Redesigning a minibinder against a bacterial PIN-like protein, swap by swap

The target is a DUF5615 family PIN-like protein from Bacteria, and the binder is a 90-residue helical minibinder.

Target sequence: MKLVVDESVDAGIVRALRLEGHEVLFVDEIAPGSPDVRVLAMAADHAAPLVTADKDFGELVFRQGKAHFGVLLLRLYGLREAEKAELVVSAMRSHGAEFPGAFSVLTPETLRIRPITTA
Starting binder sequence: MEDDEGLTEEERERRRRVNGAVQYFQFYFLYYEVEGMSEEEAVEDMAELFAENLDEEDLRILREYMKKQDEDERRIFQRVYDRIQELRRQ

Predicted starting complex, target first:
Amino acid sequence: MKLVVDESVDAGIVRALRLEGHEVLFVDEIAPGSPDVRVLAMAADHAAPLVTADKDFGELVFRQGKAHFGVLLLRLYGLREAEKAELVVSAMRSHGAEFPGAFSVLTPETLRIRPITTA
Amino acid sequence: MEDDEGLTEEERERRRRVNGAVQYFQFYFLYYEVEGMSEEEAVEDMAELFAENLDEEDLRILREYMKKQDEDERRIFQRVYDRIQELRRQ
Repeated sequence: MKLVVDESVDAGIVRALRLEGHEVLFVDEIAPGSPDVRVLAMAADHAAPLVTADKDFGELVFRQGKAHFGVLLLRLYGLREAEKAELVVSAMRSHGAEFPGAFSVLTPETLRIRPITTA
Repeated sequence: MEDDEGLTEEERERRRRVNGAVQYFQFYFLYYEVEGMSEEEAVEDMAELFAENLDEEDLRILREYMKKQDEDERRIFQRVYDRIQELRRQ
């Protein structure tokens, strides 16, 4: 599937996602140093979920108040890059179809998925 | 000036504010325990942000939306709402 991945995510995870056949737009490659607002706009322009390790995107989502195509937050501190990549690839295989249009949080122990809704 | 959907600019801005609050609550609800925050800390953070940015009509709409959510979301939102009202009484 198509994914936008910000620079907070390890390059090894990006490589693993590409090996699985995903189309990854990695911000560090195409627009390094982009502010968070532009990264979120890039995800919207491509109708693709954003994959990030930076929780500060939550406040930006609040301030924009628009429908989003999903955010997958990675909270994998303390793991080796290969271990992080295995967890992310596994999550994509098991639940990848659920990430578009959802807020999701992946830890080493859990994956929480909440479909985005509006009032 | 009304758009093709019949909404004024003010009504569109209200929709954006309420939708933003809904999305922020949804996002924060998922991750505050992962971040080591207590429920009380999460409630305080959300209440301060909402009190600063939402007016009473925004809150009325948000409350109606939250009545339709899961019991856990409703419980935590009720704590957020009560805290907003406490802040406004000060």

Structures and outcomes alike were computed from modelled interfaces, not measured in an experiment.

The site on the target has three parts. A helix running from Lys55 to Gln64 presents Phe62. Neighbouring strands offer a mix of greasy residues (Val61 at the helix edge, Leu73, Phe103, Val105) and positive ones (Arg112, Arg114). Loops add Arg75 and the tail from Ile116 to Ala119. The binder meets this surface mostly with its first helix, from Asn19 to Glu35. Its second helix reaches Phe62, while Tyr65, Gln69 and Glu73 touch the tail and Arg114. The starting design served as the first reference.

As far as binding the target goes, p.Gln23Glu + p.Tyr65Leu was predicted to be detrimental. In the reference, the binder's Gln23 sat against Val61, Phe103 and Ile116, and its side chain hydrogen-bonded to the backbone of Lys66. Glu23 kept the neighbours but lost the hydrogen bond. Tyr65 had hydrogen-bonded to Thr117 and covered Thr118 and Ala119; Leu65 reached only Ala119. Leucine cannot hydrogen-bond through its side chain, which probably contributed. The reference stayed as it was.

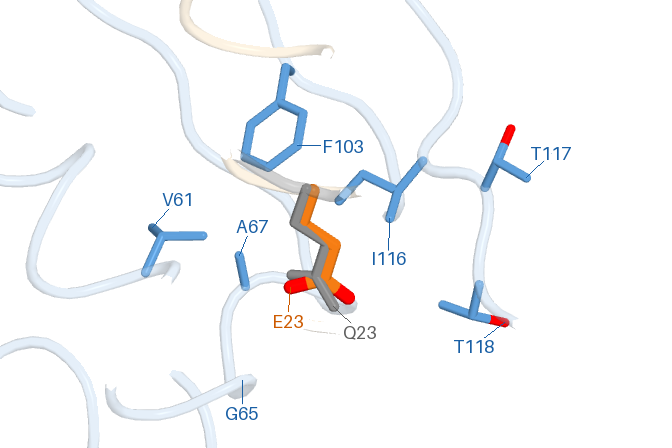
Close-up of p.Gln23Glu, with the old side chain in gray, the new one in orange and target residues including Val61, Phe103 and Ile116 in blue. Here and below, any dashes link polar atoms that lie close in one sampled model; the discussion ignores those that don't recur across predictions.

If p.Arg16Met + p.Leu30Val is applied to the binder, binding is predicted to go down. Leu30, in the middle of the first helix, had lain across Phe103, Val105, Arg112 and Arg114, and its backbone hydrogen-bonded to Arg112. Val30 kept only Val105 and Arg114. Arg16 made only marginal contact either way. A likely reason is that the shorter valine fills less of this greasy patch. The reference was kept.

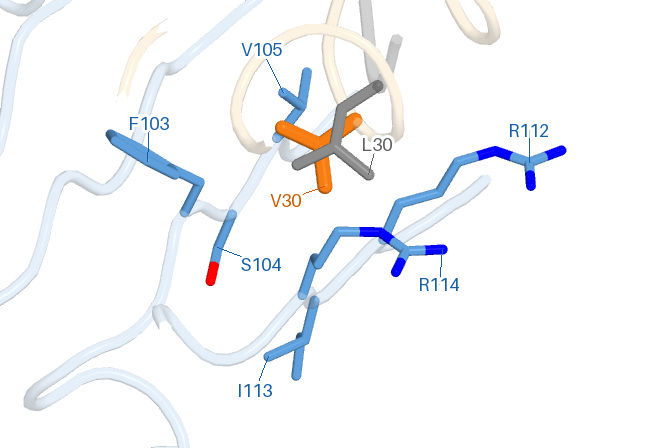
Close-up of p.Leu30Val beside the target's Phe103, Val105, Arg112 and Arg114.

As a variant of the reference, p.Asn19Ser + p.Gln26Asn was predicted to be a much weaker binder of the target. Asn19 had touched Thr118 and hydrogen-bonded through its side chain to the backbone of Ala119. Gln26 had rested on Phe103 and Arg114 and hydrogen-bonded to Thr117. The candidate's placement was too uncertain to read new contacts. Both new side chains are shorter, so they may fall short of those polar partners. Neither swap was carried forward.

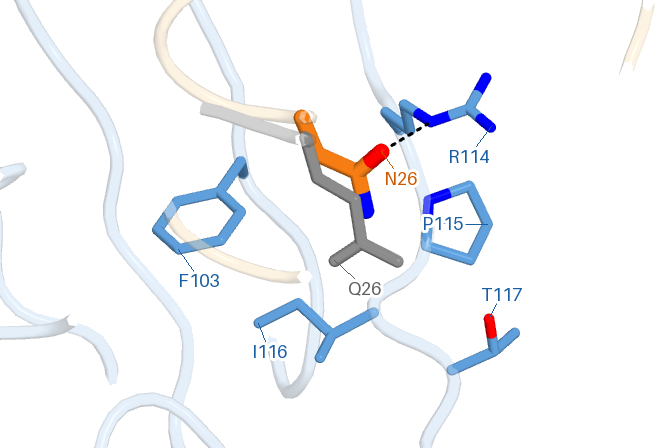
Close-up of p.Gln26Asn near the target's Phe103, Arg114 and Thr117.

Given p.Glu35Ala + p.Glu73Gln, the model would expect binding that is greatly diminished. Glu35, at the end of the first helix, had formed a salt bridge with the target's Arg75, and Glu73, on the fourth helix, had formed one with Arg114. Again the new pose was not reliable enough to interpret. Both swaps remove a negative charge facing an arginine, a plausible cause, though the two were not separated. The reference was unchanged.

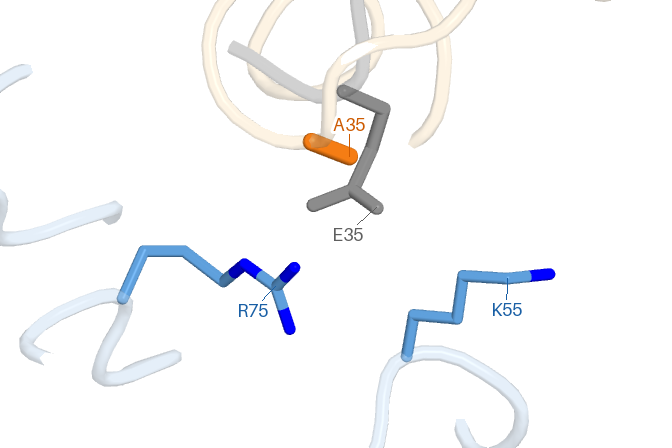
Close-up of p.Glu35Ala near the target's Lys55 and Arg75.

With p.Val34Ala + p.Gln69Ala in place, predicted binding rises. Val34 had touched Arg75 and Thr107, while Ala34 sat on Val105 instead. Gln69 had hydrogen-bonded to Arg114, and Ala69 had no lasting contact with the target. The backbone hydrogen bond from Leu30 to Arg112 also disappeared. These contacts, fewer than before, don't explain the gain. Both swaps were carried forward, making this candidate the new reference.

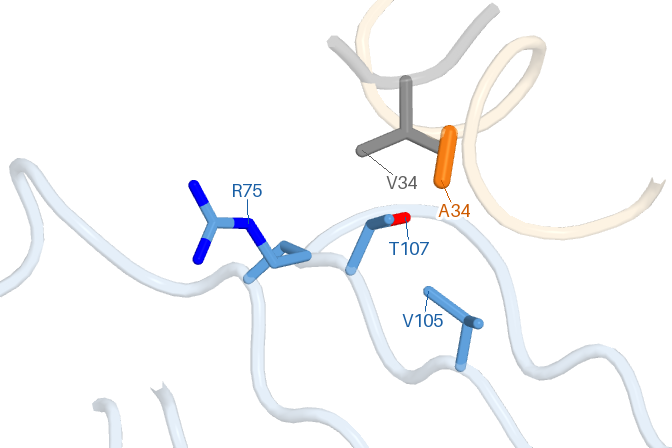
Close-up of p.Val34Ala near the target's Arg75, Val105 and Thr107.

The p.Arg16Lys + p.Tyr65Val variant is predicted to lose affinity for the target. Lys16, like Arg16, made only slight contact, near Gln64. Val65 touched Ala119 but gave up Tyr65's contact with Thr118 and its hydrogen bond to Thr117. A new salt bridge between the binder's Asp70 and Arg114 did not make up the difference. Valine is smaller than tyrosine and has no hydroxyl, which fits the loss. The reference held.

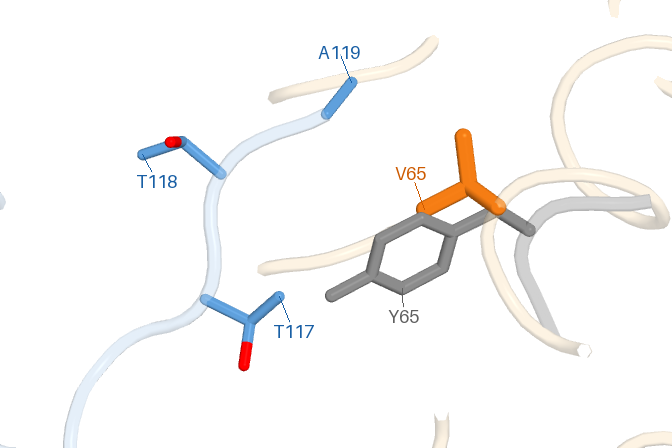
Close-up of p.Tyr65Val near the target's Thr117, Thr118 and Ala119.

As far as binding the target goes, p.Leu30Phe + p.Glu35Gln was predicted to be strongly detrimental. Phe30 still covered Phe103, Val105 and Arg114 but left Arg112. Glu35 had held Arg75 by a salt bridge and hydrogen-bonded to Tyr77; Gln35 only grazed Arg75. Further off, Ala21, Leu49 and Phe50 all came away from Phe62. Neutral glutamine cannot form the salt bridge, which probably hurt, but the bulkier Phe30 may share the blame. Neither swap was kept.

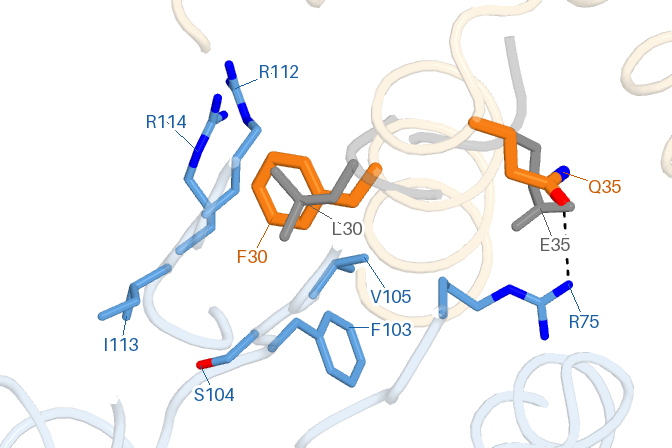
Close-up of p.Leu30Phe and p.Glu35Gln, with target residues including Arg75, Phe103, Arg112 and Arg114.

If p.Gln23Leu + p.Leu49Phe + p.Asp70Pro is applied to the binder, binding is predicted to go up. Gln23 had touched Val61, Phe103 and Ile116. Leu23 kept the first two and exchanged Ile116 for Gly65, Lys66 and Ala67. Phe49, on the second helix, stayed on Glu59 and Phe62, and Pro70 came only lightly near Arg114. A nonpolar side chain at 23 suits a pocket lined by Val61 and Phe103, although the three swaps were not tested apart. All three entered the new reference.

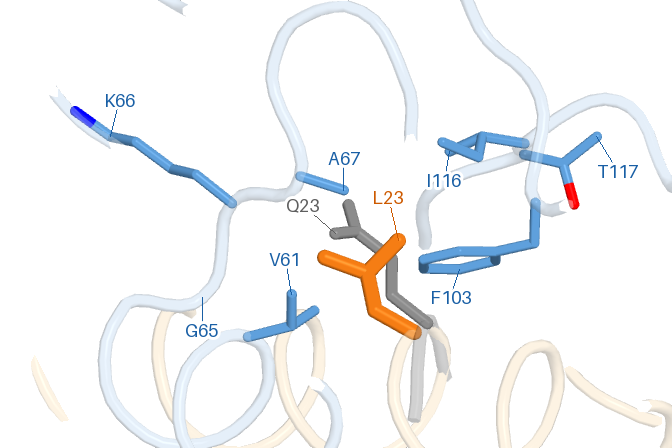
Close-up of p.Gln23Leu among target residues including Val61, Gly65, Lys66, Ala67 and Phe103.

As a variant of the reference, p.Arg17Lys + p.Ala21Tyr was predicted to be a far weaker binder of the target. Ala21 had rested on Phe62, and so did Tyr21. Arg17 had been only close to Phe62, and Lys17 lost even that. Nearby, Arg16 gave up its contact with Gln64 and its hydrogen bond to the backbone of Arg63, and Leu23 left Lys66. Tyrosine is far larger than alanine and may have crowded this part of the helix. Both swaps were dropped.

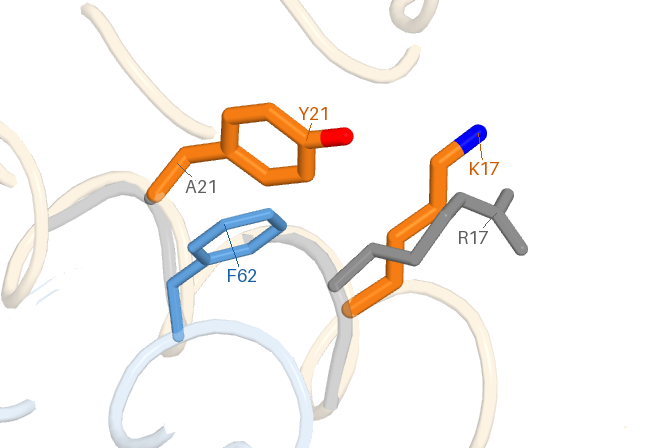
Close-up of p.Ala21Tyr and p.Arg17Lys near the target's Phe62.

Given p.Leu23Gly + p.Phe27Asn + p.Glu35Ala, the model would expect binding that is severely diminished. Leu23 had covered Val61, Lys66 and Phe103, among others; Phe27 had sat on Lys55, Gly58, Leu73 and Phe103; and Glu35 had paired with Arg75. With no trustworthy pose for the candidate, its contacts can't be compared. Two greasy side chains and one charge went at once, so a loss is unsurprising, but it can't be divided among them. The reference stood.

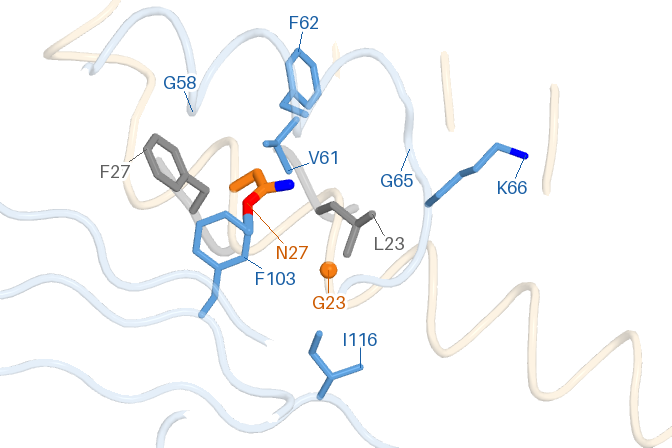
Close-up of p.Leu23Gly and p.Phe27Asn, with target residues including Gly58, Val61, Phe62 and Phe103.

With p.Asp3Asn + p.Glu33Val in place, predicted binding rises. Residue 3 had no lasting contact with the target before or after. Glu33 had formed a salt bridge with Arg112, and Val33 lay against the same arginine without one. Leu30 gained Ser104, and Tyr31 gained Leu73 and Arg75, while Arg16 lost its contacts with Arg63 and Gln64. Perhaps nonpolar contact serves here as well as charge, but the pair was not split. Both swaps joined the reference.

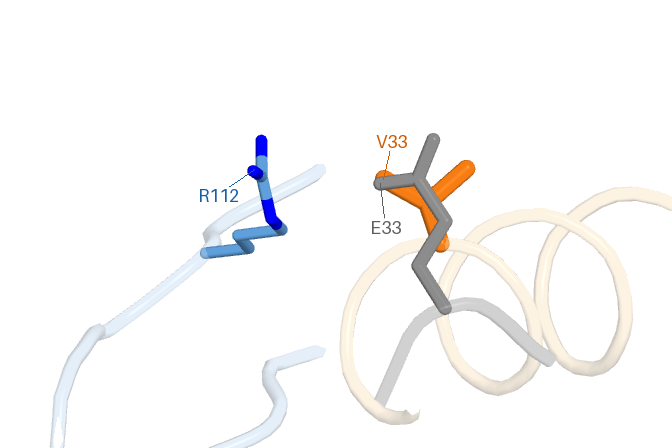
Close-up of p.Glu33Val near the target's Arg112.

The p.Leu30Lys + p.Tyr65Arg variant is predicted to lose a great deal of affinity for the target. Leu30 had covered Phe103, Ser104, Val105, Arg112 and Arg114; Lys30 kept only Arg114. Arg65 merely brushed Ala119, and the hydrogen bond from Tyr65 to Thr117 was gone. Gln26 also lost Phe103 and Thr117. Lysine puts a positive charge beside two arginines, a likely source of repulsion. The reference did not change.

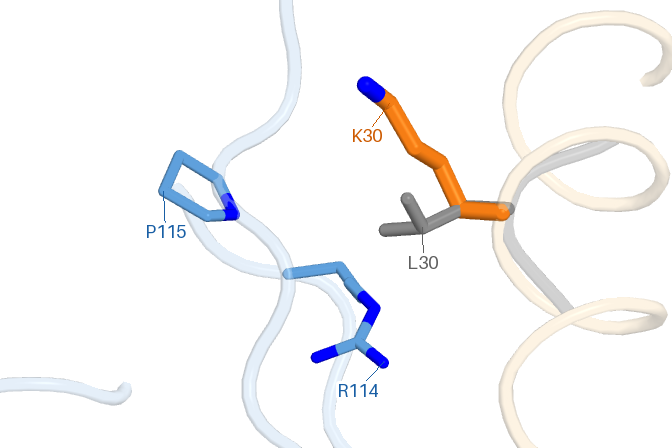
Close-up of p.Leu30Lys, the old binder laid onto the new pose, with the target's Arg114 and Pro115.

As far as binding the target goes, p.Leu23Tyr + p.Tyr24His was predicted to be highly detrimental. Tyr23 touched more of the target than Leu23, adding Ala67, Ile116 and Thr118. His24 kept Phe62 but lost Gly58 and Glu59, which Tyr24 had covered. Asn19 even regained its hydrogen bond to the backbone of Ala119. The smaller histidine may cover the helix less well, though the contacts alone don't account for so large a drop. Neither swap was retained.

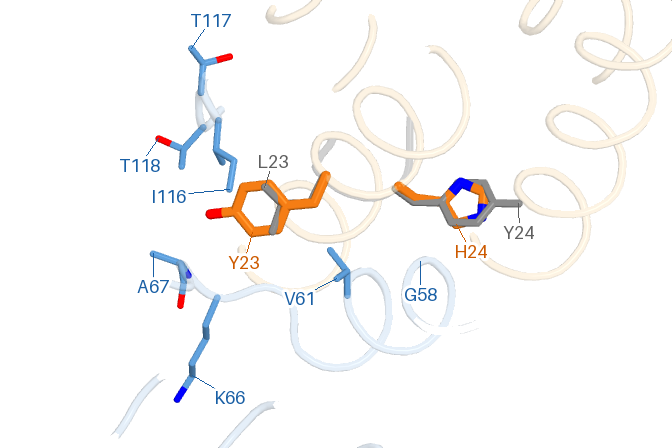
Close-up of p.Leu23Tyr and p.Tyr24His, with target residues including Gly58, Val61, Lys66 and Ile116.

If p.Met1Gln + p.Tyr24Arg + p.Glu35Gln is applied to the binder, binding is predicted to go down sharply. Residue 1 was clear of the target throughout. Arg24 gained a salt bridge with Glu59 and kept Phe62, but lost Gly58. Gln35 made only faint contacts around Arg75, without the salt bridge of Glu35. The lost charge pairing at 35 offers one plausible reason, and the new one at 24 evidently did not compensate. The reference was retained.

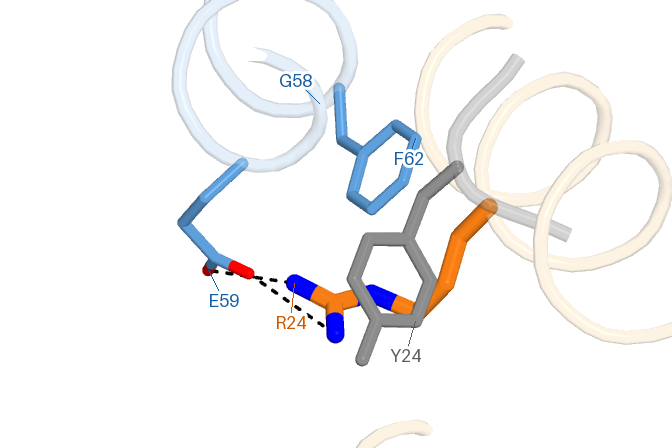
Close-up of p.Tyr24Arg near the target's Gly58, Glu59 and Phe62.

As a variant of the reference, p.Tyr24Phe + p.Leu54Phe was predicted to be a much weaker binder of the target. Phe24 still lay on Glu59 and Phe62 but no longer met Gly58. Phe54, in a loop, stayed on Phe62 as Leu54 had. Ala21 came off Phe62, and Leu30 and Tyr31 lost Ser104 and Leu73. These modest shifts don't explain the size of the fall. The swaps were set aside.

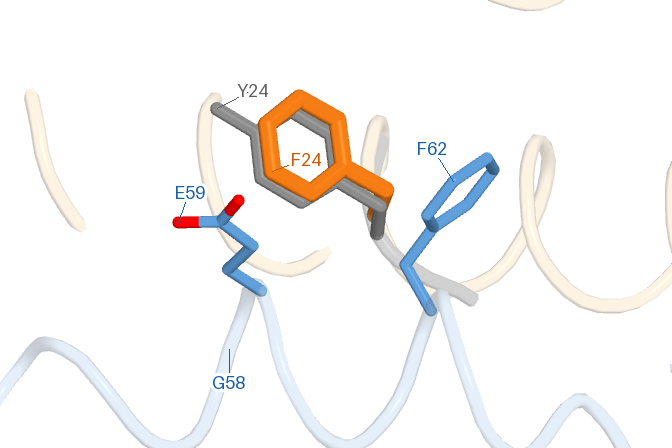
Close-up of p.Tyr24Phe near the target's Gly58, Glu59 and Phe62.

Given p.Glu35Asp + p.Leu54Lys, the model would expect binding that is markedly diminished. Glu35 had held Arg75 through contact and a salt bridge, and Leu54 had covered Phe62. The modelled placement was too doubtful to show what replaced them. Aspartate keeps the charge but is shorter, so it may not reach Arg75 as well; lysine also swaps a greasy contact for a charged one. The reference remained in place.

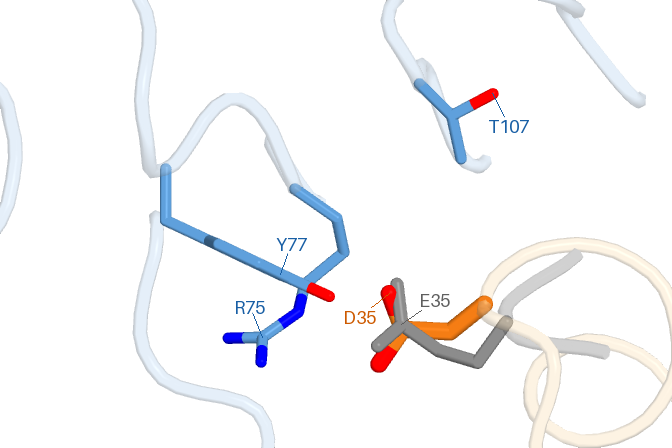
Close-up of p.Glu35Asp, the variant laid onto the earlier design's pose, with the target's Arg75, Tyr77 and Thr107.

The overall best is therefore the candidate that introduced p.Asp3Asn + p.Glu33Val, on top of p.Gln23Leu, p.Val34Ala, p.Leu49Phe, p.Gln69Ala and p.Asp70Pro. It is predicted to bind far better than the starting design, with a confidently modelled interface.

Final binder sequence: MENDEGLTEEERERRRRVNGAVLYFQFYFLYYVAEGMSEEEAVEDMAEFFAENLDEEDLRILREYMKKAPEDERRIFQRVYDRIQELRRQ

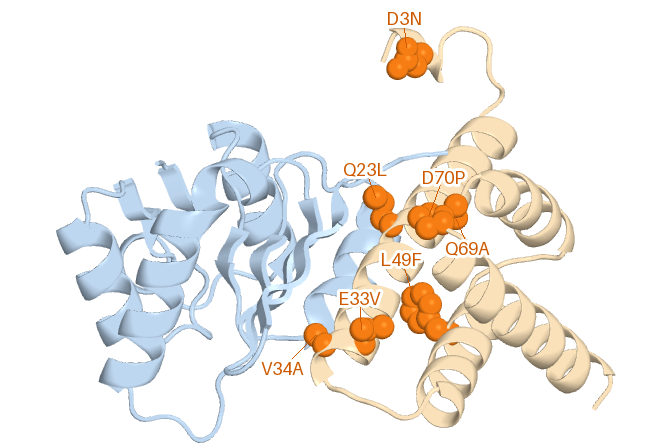
The whole final complex, with the target in pale blue, the binder in pale orange and the side chains that differ from the start as orange spheres.

What does this target want from a binder? The predictions favor a first helix with a greasy face. Leucine at 30 suits the patch around Phe103, Val105 and the arginines; valine, phenylalanine and lysine there all came in losing candidates. Leucine at 23 suits Val61 and Phe103, where glutamate, glycine and tyrosine fared worse in combination with other swaps. Tyrosine at 24 looks worth keeping over Gly58, Glu59 and Phe62, and a small alanine at 21 seems preferable to tyrosine.

Charge appears to matter most at 35. Glutamate pairs with Arg75, and every candidate with alanine, glutamine or aspartate there fell sharply, though always alongside another swap. Glu73 may play a similar part with Arg114. Not every charge is needed, since valine at 33 came with a gain. At the tail, Tyr65 offers Thr117 a hydrogen bond that leucine, valine and arginine did not replace. The predictions advise against adding positive charge near Arg112 and Arg114, shortening Asn19 or Gln26, or judging a swap by its number of contacts alone.